Interviewer: The target is a DUF1508 domain-containing protein from Amycolatopsis, or possibly one domain of it.

Target sequence: MAAARFQIFRAESDRVLWRFLSANNRSIARSAEDFPDPGACMVSLKELIRVVDTASILTVRTGQGLWRWQLRAGSADLAVSGRQYQRRIRASDAGSAFQDLAGKVQDVADLRAVSFDRTGT

Starting minibinder: MSEEERRALRVIEELLARYKGNEEFVRMFSRFYRVLRRTAKNRARLIRDVLSFLRFLDEYLRSQQ

Predicted complex (target, then binder):
Amino acid sequence: MAAARFQIFRAESDRVLWRFLSANNRSIARSAEDFPDPGACMVSLKELIRVVDTASILTVRTGQGLWRWQLRAGSADLAVSGRQYQRRIRASDAGSAFQDLAGKVQDVADLRAVSFDRTGT
Amino acid sequence: MSEEERRALRVIEELLARYKGNEEFVRMFSRFYRVLRRTAKNRARLIRDVLSFLRFLDEYLRSQQ
């Protein structure tokens, strides 16, 4: 059974992102920005791991009346929800759950799964 | 092979030599490289991404000293 985990992947534009997947491979979160290469993505992921426990969860209403959460440290958005939610409280709770799960990752050296998608870009 | 690729390979070789006896480096790089090699689009992309990751590891490991 797969555990909840971070994964680095390559987007359509050759940009690199990280995402956080549930045990059943559903997208919980992704990096708020994309990055030019794996090294830059890892730097951002290292910072996320360092601050995830103390960062703020903000909820944002989408143009379709749904909600998403963002994780903000200082003035920087570091992560965003992988899905949208019908109610604000569900988005807020999901953001807090992400902090709990991701907070168990102590260091980039402790990452269990790193992969790239086969996007063909 | 392009001159850009040759320069990148020389830096890669330097970084690998710098850390060849470092267990944490070997563990982290080996895991990443296996995944990247399996999924890389082409040689030029692989070389560029490997160098990018190695530069991250170099800075990371130096920051722990």
């Amino acid at each position: 059974m797969a555990a909840a985990r971070f994964q680095i992947f390559r987007a359509e534009s050759d940009r690199v992102l990280w995402r956080f997947l549930s045990a059943n491979n559903r997208s919980i979160a992704r990096s708020a920005e994309d990055f030019p290469d794996p090294g830059a993505c890892m730097v951002s992921l290292k910072e996320l791991i360092r601050v995830v426990d103390t960062a703020s969860i903000l909820t944002v209403r989408t143009g379709q009346g749904l909600w998403r959460w963002q994780l903000r440290a200082g003035s920087a958005d570091l992560a965003v929800s992988g899905r949208q939610y019908q109610r604000r409280i569900r988005a807020s709770d999901a953001g807090s759950a992400f902090q709990d799960l991701a907070g168990k990752v102590q260091d980039v050296a402790d990452l269990r799964a790193v992969s790239f998608d086969r996007t063909g870009t | 092979m392009s001159e850009e690729e040759r320069r990148a390979l020389r830096v890669i070789e330097e970084l690998l030599a710098r850390y060849k006896g470092n267990e944490e480096f070997v563990r982290m790089f080996s895991r990443f490289y296996r995944v990247l090699r399996r999924t890389a689009k082409n040689r030029a992309r692989l070389i560029r991404d490997v160098l990018s990751f190695l530069r991250f590891l170099d800075e990371y490991l130096r920051s722990q000293q």

Designer: Every structure and outcome here is computed, and none is confirmed by experiment.

Interviewer: The first round gives the binder R31V, K41S and D49L. What happens?

Designer: It ranks far lower, with no reliable placement on the target. In the starting design, R31 on helix 2 hydrogen-bonds to the backbone of target L111, and D49 on helix 3 forms a salt bridge with target R10. Valine and leucine can supply neither bond, which may explain the drop. K41, in a loop, has no stable contact to lose.

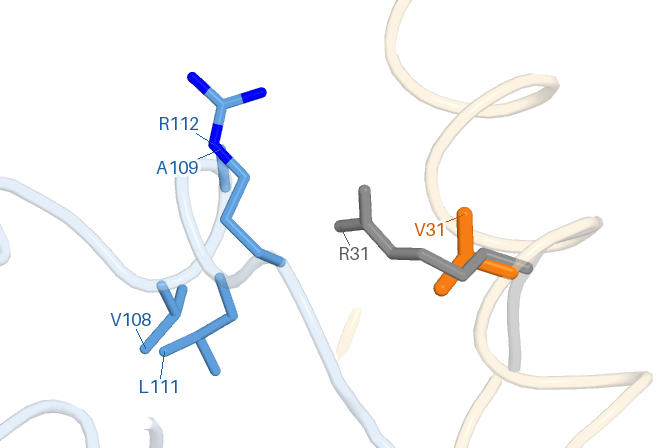
R31V overlaid on the starting pose near target L111 and R112, with the old side chain gray, the new one orange and target residues blue. These views use one predicted model apiece and draw its polar contacts as dashes; the text follows the consensus of the predictions, so the two can differ.

Interviewer: What about R31K, S52N and F56Y?

Designer: Binding is predicted to be much weaker, and the pose is uncertain. On helix 3, S52 originally hydrogen-bonds to target D37 and the G39 backbone, while F56 rests against target M42, V43, K46 and V108. Extra bulk and a hydroxyl may fit poorly there, but the three effects can't be separated.

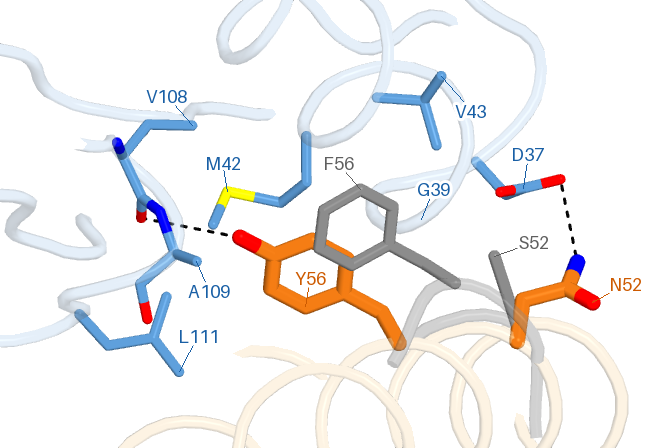
F56Y and S52N beside target D37, G39, M42 and V43.

Interviewer: And R31K with V35F and L36M?

Designer: That ranks higher and becomes the current lead. K31 keeps the bond to target L111 and adds contact with F116. Where V35 lies along target V114, S115 and F116, F35 reaches I8, F9, P38 and F116, plausibly burying more nonpolar surface. Residue 36 moves from target F116 to P38, and binder T39 gains hydrogen bonds to target R10. All three mutations carry forward.

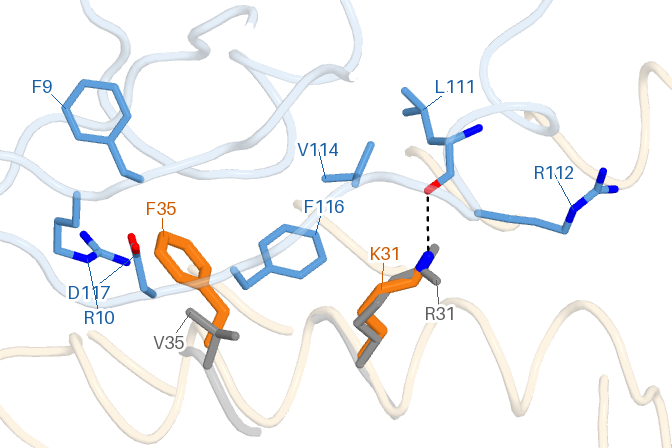
V35F and R31K, with the old binder overlaid on the new pose, near target F9, R10, L111 and F116.

Interviewer: How do F32I, K41E and F53R fare on that background?

Designer: They rank far lower, and no dependable complex emerges. In the current lead, F32 and F53 both touch target M42, with F32 also meeting F116. Shrinking one and charging the other could disrupt that nonpolar cluster. K41E also puts an acid near target D14.

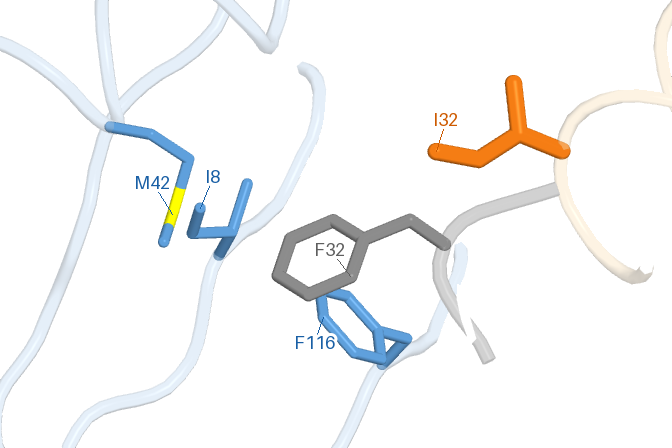
F32I overlaid on the earlier pose, with target I8, M42 and F116.

Interviewer: Next come F35W, R45Y and F53M.

Designer: This set is predicted to improve binding, and it becomes the current lead. W35 keeps the phenylalanine's partners and extends its larger ring system to target R10 and V16. Y45 lies against target D14, giving up arginine's salt bridge but also its like-charge approach to target R10, although binder R48 now sits near R10. Flexible M53 touches target P38 as well as M42. Broader packing probably helps, but the credit is shared.

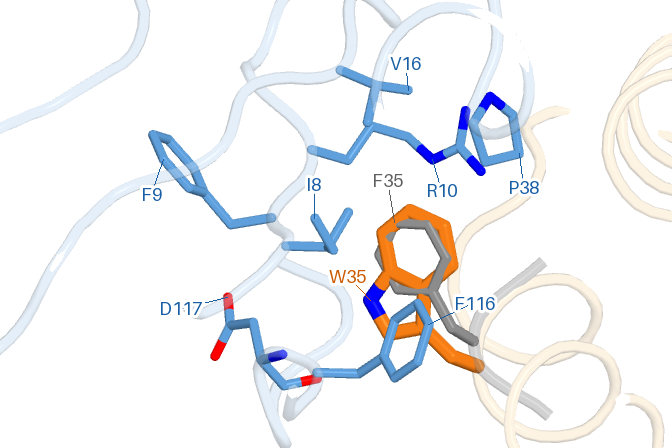
F35W among target I8, F9, R10, V16, P38 and F116.

Interviewer: What do K31R, A40G and R48F do?

Designer: The design ranks lower and binds in a different predicted pose. K31 in the current lead bonds to the backbone of target R112 and V114, whereas R31 pairs with target D37. F48 loses arginine's bonds to target D14 and P36, and G40 loses a faint contact with target R10. Losing those anchors may let the binder reorient.

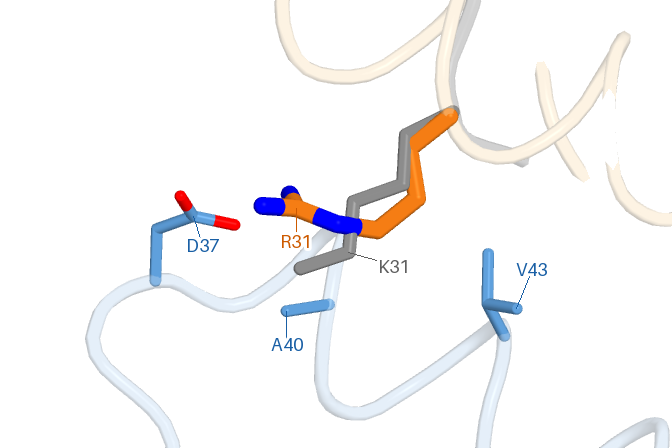
K31R, with the old binder overlaid on the new pose, near target D37, A40 and V43.

Interviewer: Suppose we take M36L, S52K and F56Y.

Designer: It is predicted to bind far more weakly. L36 still touches target P38, but K52 loses serine's hydrogen bond to the target G39 backbone. Y56 no longer meets target K46, nor does binder Y60. Helix 3 may sit less snugly, though these modest changes hardly explain so large a drop.

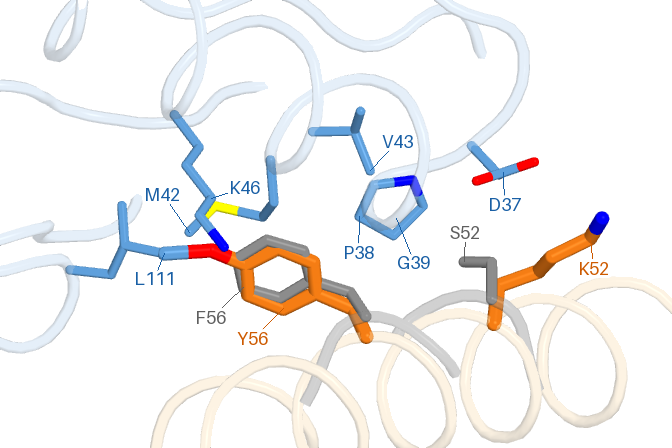
F56Y and S52K near target D37, G39, M42 and K46.

Interviewer: How about K31Y, K41I and F56K?

Designer: They rank far lower, without a trustworthy pose. Tyrosine lacks the flexible, charged tip that K31 offers to the target backbone, and K56 would bring a charge to target M42, V43 and L111, right beside positive K46. Either could be costly. K41 only grazes target D14 to begin with.

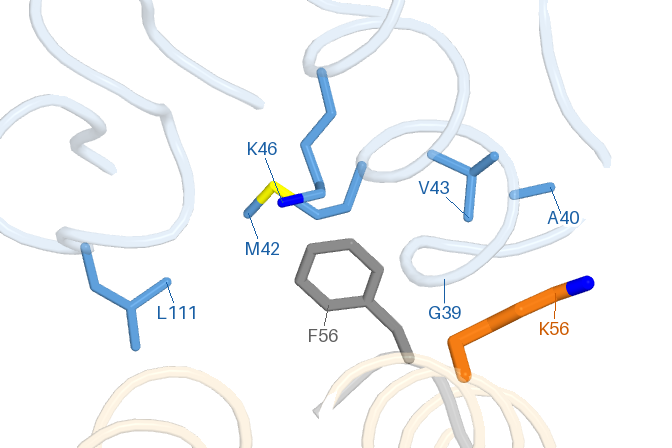
F56K near target M42, V43, K46 and L111.

Interviewer: And R38K, S52N and F56Y?

Designer: The combination is predicted to impair binding severely. K38 loses arginine's contacts with target D117 and R118. N52 bonds to target D37 instead of G39, and Y56 bonds to the backbone of target A109 but leaves K46 and L111. The new hydrogen bonds apparently don't repay the lost fit.

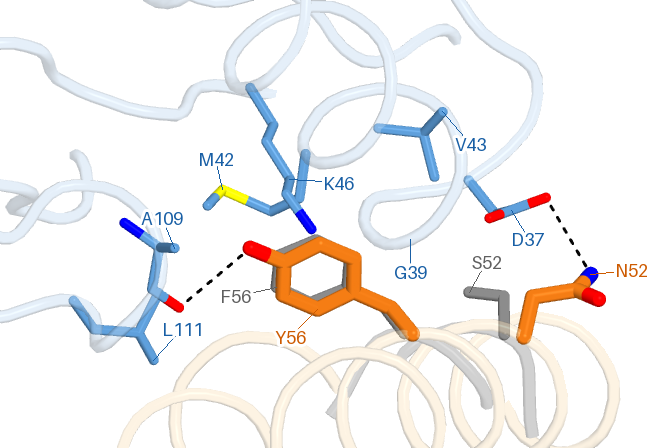
F56Y and S52N with target D37, G39, M42, A109 and L111.

Interviewer: What follows from L9E, W35V and M36L?

Designer: A much lower rank, and a shifted pose. Of tryptophan's partners, V35 retains only target F116, so it is probably too small to span that surface. L36 touches target P38 and F116, while binder K31 loses its hold on target V114 and F116. Position 9, on helix 1, makes no lasting target contact either way.

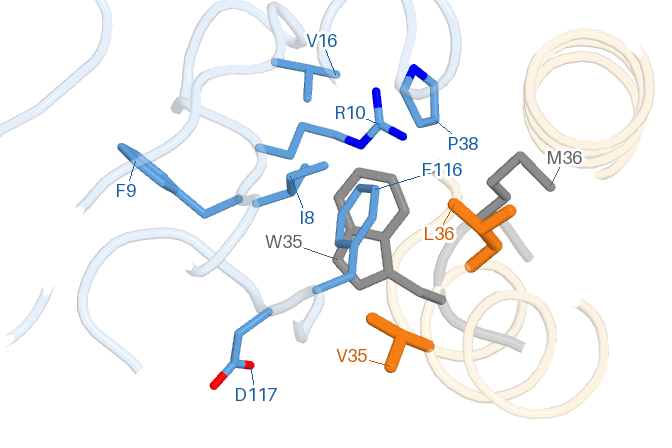
W35V and M36L near target I8, F9, P38 and F116.

Interviewer: Now K31F, W35Y and R48I.

Designer: These rank far lower, and the binder's placement is unresolved. Neither phenylalanine nor isoleucine can make the side-chain hydrogen bonds of K31 and R48. Tyrosine is smaller than W35, but with those changes alongside, its own effect is unknown.

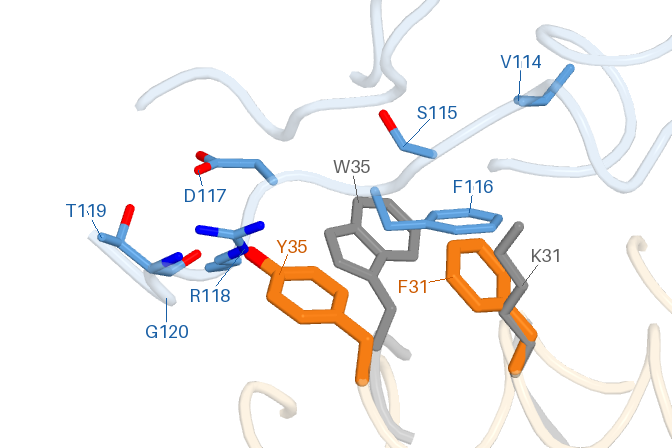
W35Y and K31F overlaid on the earlier pose, beside target V114 through G120.

Interviewer: Where do K31G, Y45W and F56I land?

Designer: Far lower than the current lead. G31 has no side chain to reach the target backbone. W45 leaves target D14 and only brushes P36. I56 touches target G39 and M42 but misses V43, K46 and L111, suggesting that a branched side chain covers less than the ring.

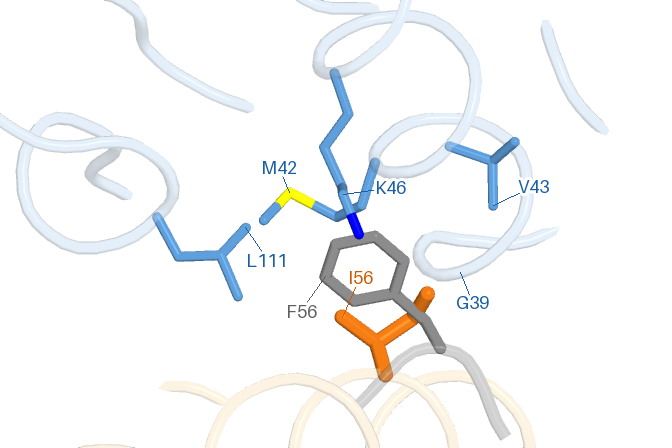
F56I near target G39, M42, V43, K46 and L111.

Interviewer: What about R38L, K41R and Y45F?

Designer: They rank about the same, so the current lead stays. L38 loses the bond to target D117, and binder R48 loses its salt bridge to target D14, but R41 forms one there. F45 touches D14 just as tyrosine does. The hydroxyl looks dispensable, and the other changes may be minor or may cancel.

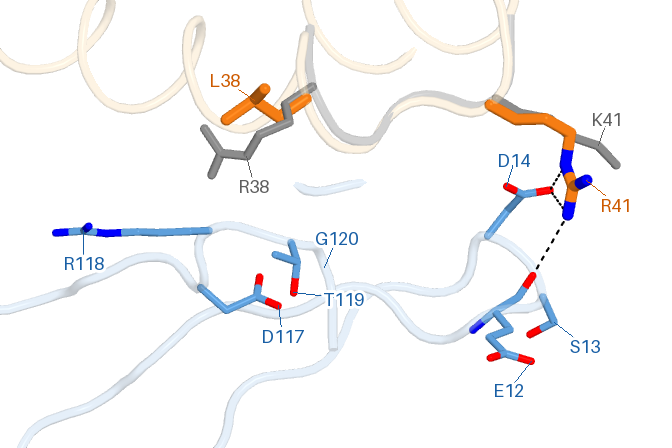
R38L and K41R near target D14, D117 and R118.

Interviewer: Then F32L, M36L and S52N?

Designer: Predicted binding is far weaker, with no convincing pose. Leucines replace the ring that meets target F116 and the methionine that meets target P38. Asparagine may also crowd the spot where S52 approaches target G39. Without a pose, these remain guesses.

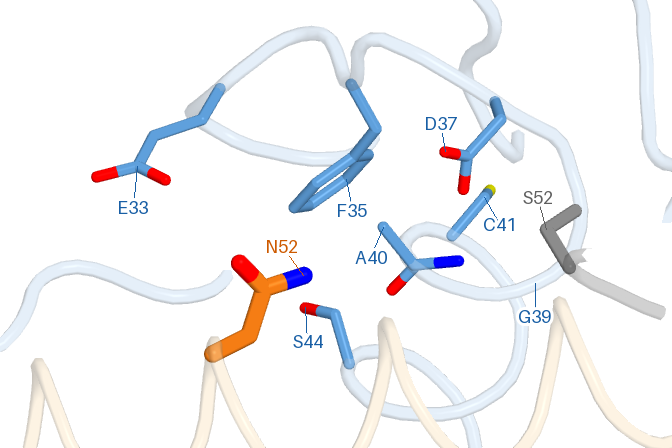
S52N overlaid on the earlier pose, near target D37, G39 and A40.

Interviewer: How do Y45S, F56T and Y60L turn out?

Designer: The design ranks much lower. S45 scarcely reaches target D14, and T56 touches only target G39, abandoning the patch around M42. L60 keeps tyrosine's contacts with target K46 and L111, so the other two mutations look likelier causes. Binder R48 also loses its bonds to the target.

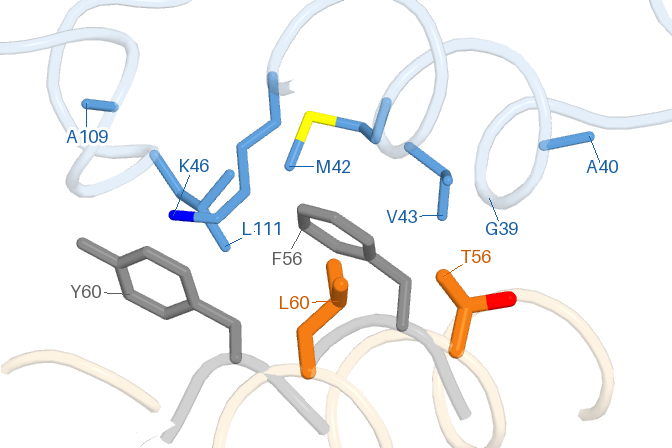
F56T and Y60L with target G39, M42, K46 and L111.

Interviewer: And M28Q, R48E and S52P?

Designer: They are predicted to impair binding heavily, leaving the pose in doubt. Q28 puts a polar group where methionine meets target L111, and E48 would face target D14 with a like charge. Proline removes the S52 hydroxyl and may kink helix 3.

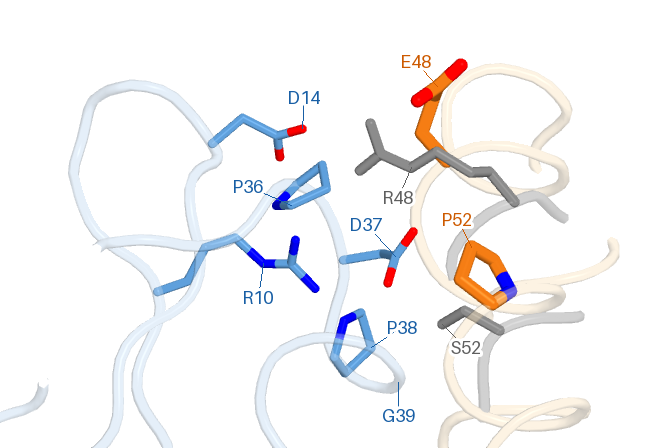
R48E and S52P overlaid on the earlier pose, near target R10, D14 and G39.

Interviewer: What happens with R38K, D49E and F56W?

Designer: It ranks far lower and adopts another pose. E49 pairs with target K46, whereas D49 pairs with target R10. W56 moves to target I8 and P38, keeping only M42 of its former partners, and K38 loses touch with the target. Similar chemistry in a different size may be enough to upset this fit.

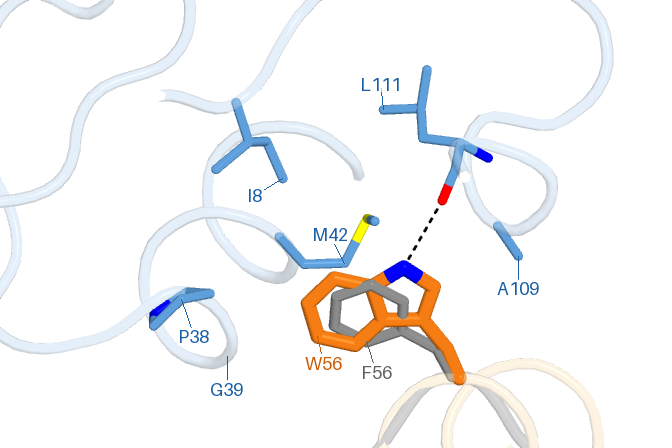
F56W, with the old binder overlaid on the new pose, near target I8, P38 and M42.

Interviewer: How about Y45R, S52Y and F56V?

Designer: The prediction is much weaker binding. R45 forms a salt bridge to target D14 but lies near positive R10, and binder R48 loses its own bridge. Y52 gives up the bond to target G39. V56 touches only target G39 and V43, probably leaving the nonpolar patch poorly covered.

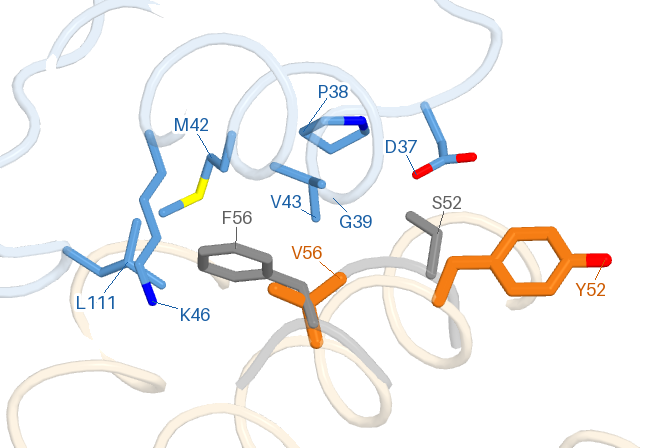
F56V and S52Y near target D37, G39, M42 and V43.

Interviewer: And K31S, W35V and Y45R?

Designer: That ranks lower, and the pose slides. S31 loses lysine's backbone bonds, seemingly for lack of reach, and V35 again keeps only target F116. R45 bonds to target D14 and P36, at the price of approaching R10. The current lead stays.

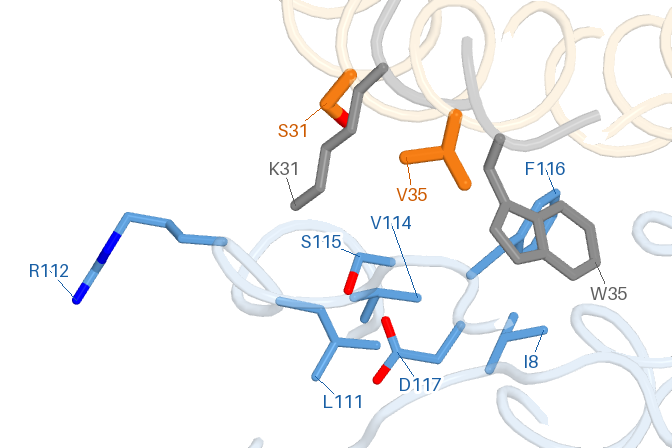
W35V and K31S with target I8, R112, V114 and F116.

Interviewer: Which design comes out best overall?

Designer: The one from round five, which ranks far higher than the start and has a confidently predicted interface. Its net mutations are R31K, V35W, L36M, R45Y and F53M.

Final sequence: MSEEERRALRVIEELLARYKGNEEFVRMFSKFYRWMRRTAKNRAYLIRDVLSMLRFLDEYLRSQQ

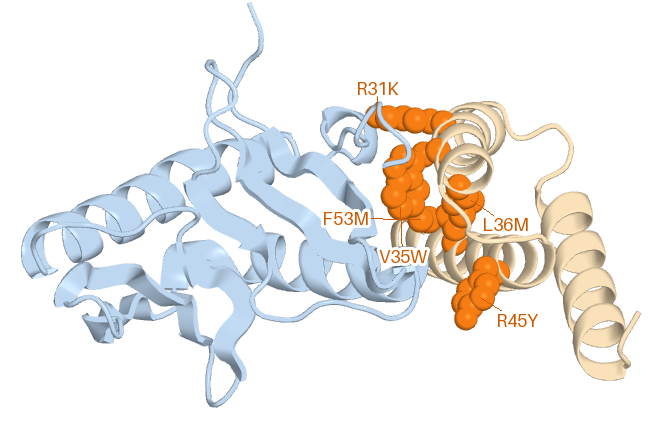
The final complex, with the target pale blue, the binder pale orange and side chains that differ from the start as orange spheres.

Interviewer: So what does this target want from a binder?

Designer: Mutations always come in groups, so each preference is an inference. On helix 2, the predictions favor a large aromatic at 35, with tryptophan spanning target I8, F9, R10, V16, P38 and F116. Around it, nonpolar M28, F32 and M36 meet target L111, F116 and P38, K31 reaches the backbone of target R112 and V114, and T39 bonds to target R10.

On helix 3, they favor phenylalanine at 56 against target M42, V43, K46 and L111, flanked by M53 and Y60, with a small serine at 52 beside target G39. Every variant that replaces F56 or S52 ranks far lower. D49 suits target R10, while R48 and either tyrosine or phenylalanine at 45 suit the area around target D14. Positions 38 and 41 appear more forgiving.

The predictions argue against shrinking 35, removing the long positive side chain at 31, crowding 52, swapping the ring at 56, or putting charges into the nonpolar cluster around target M42.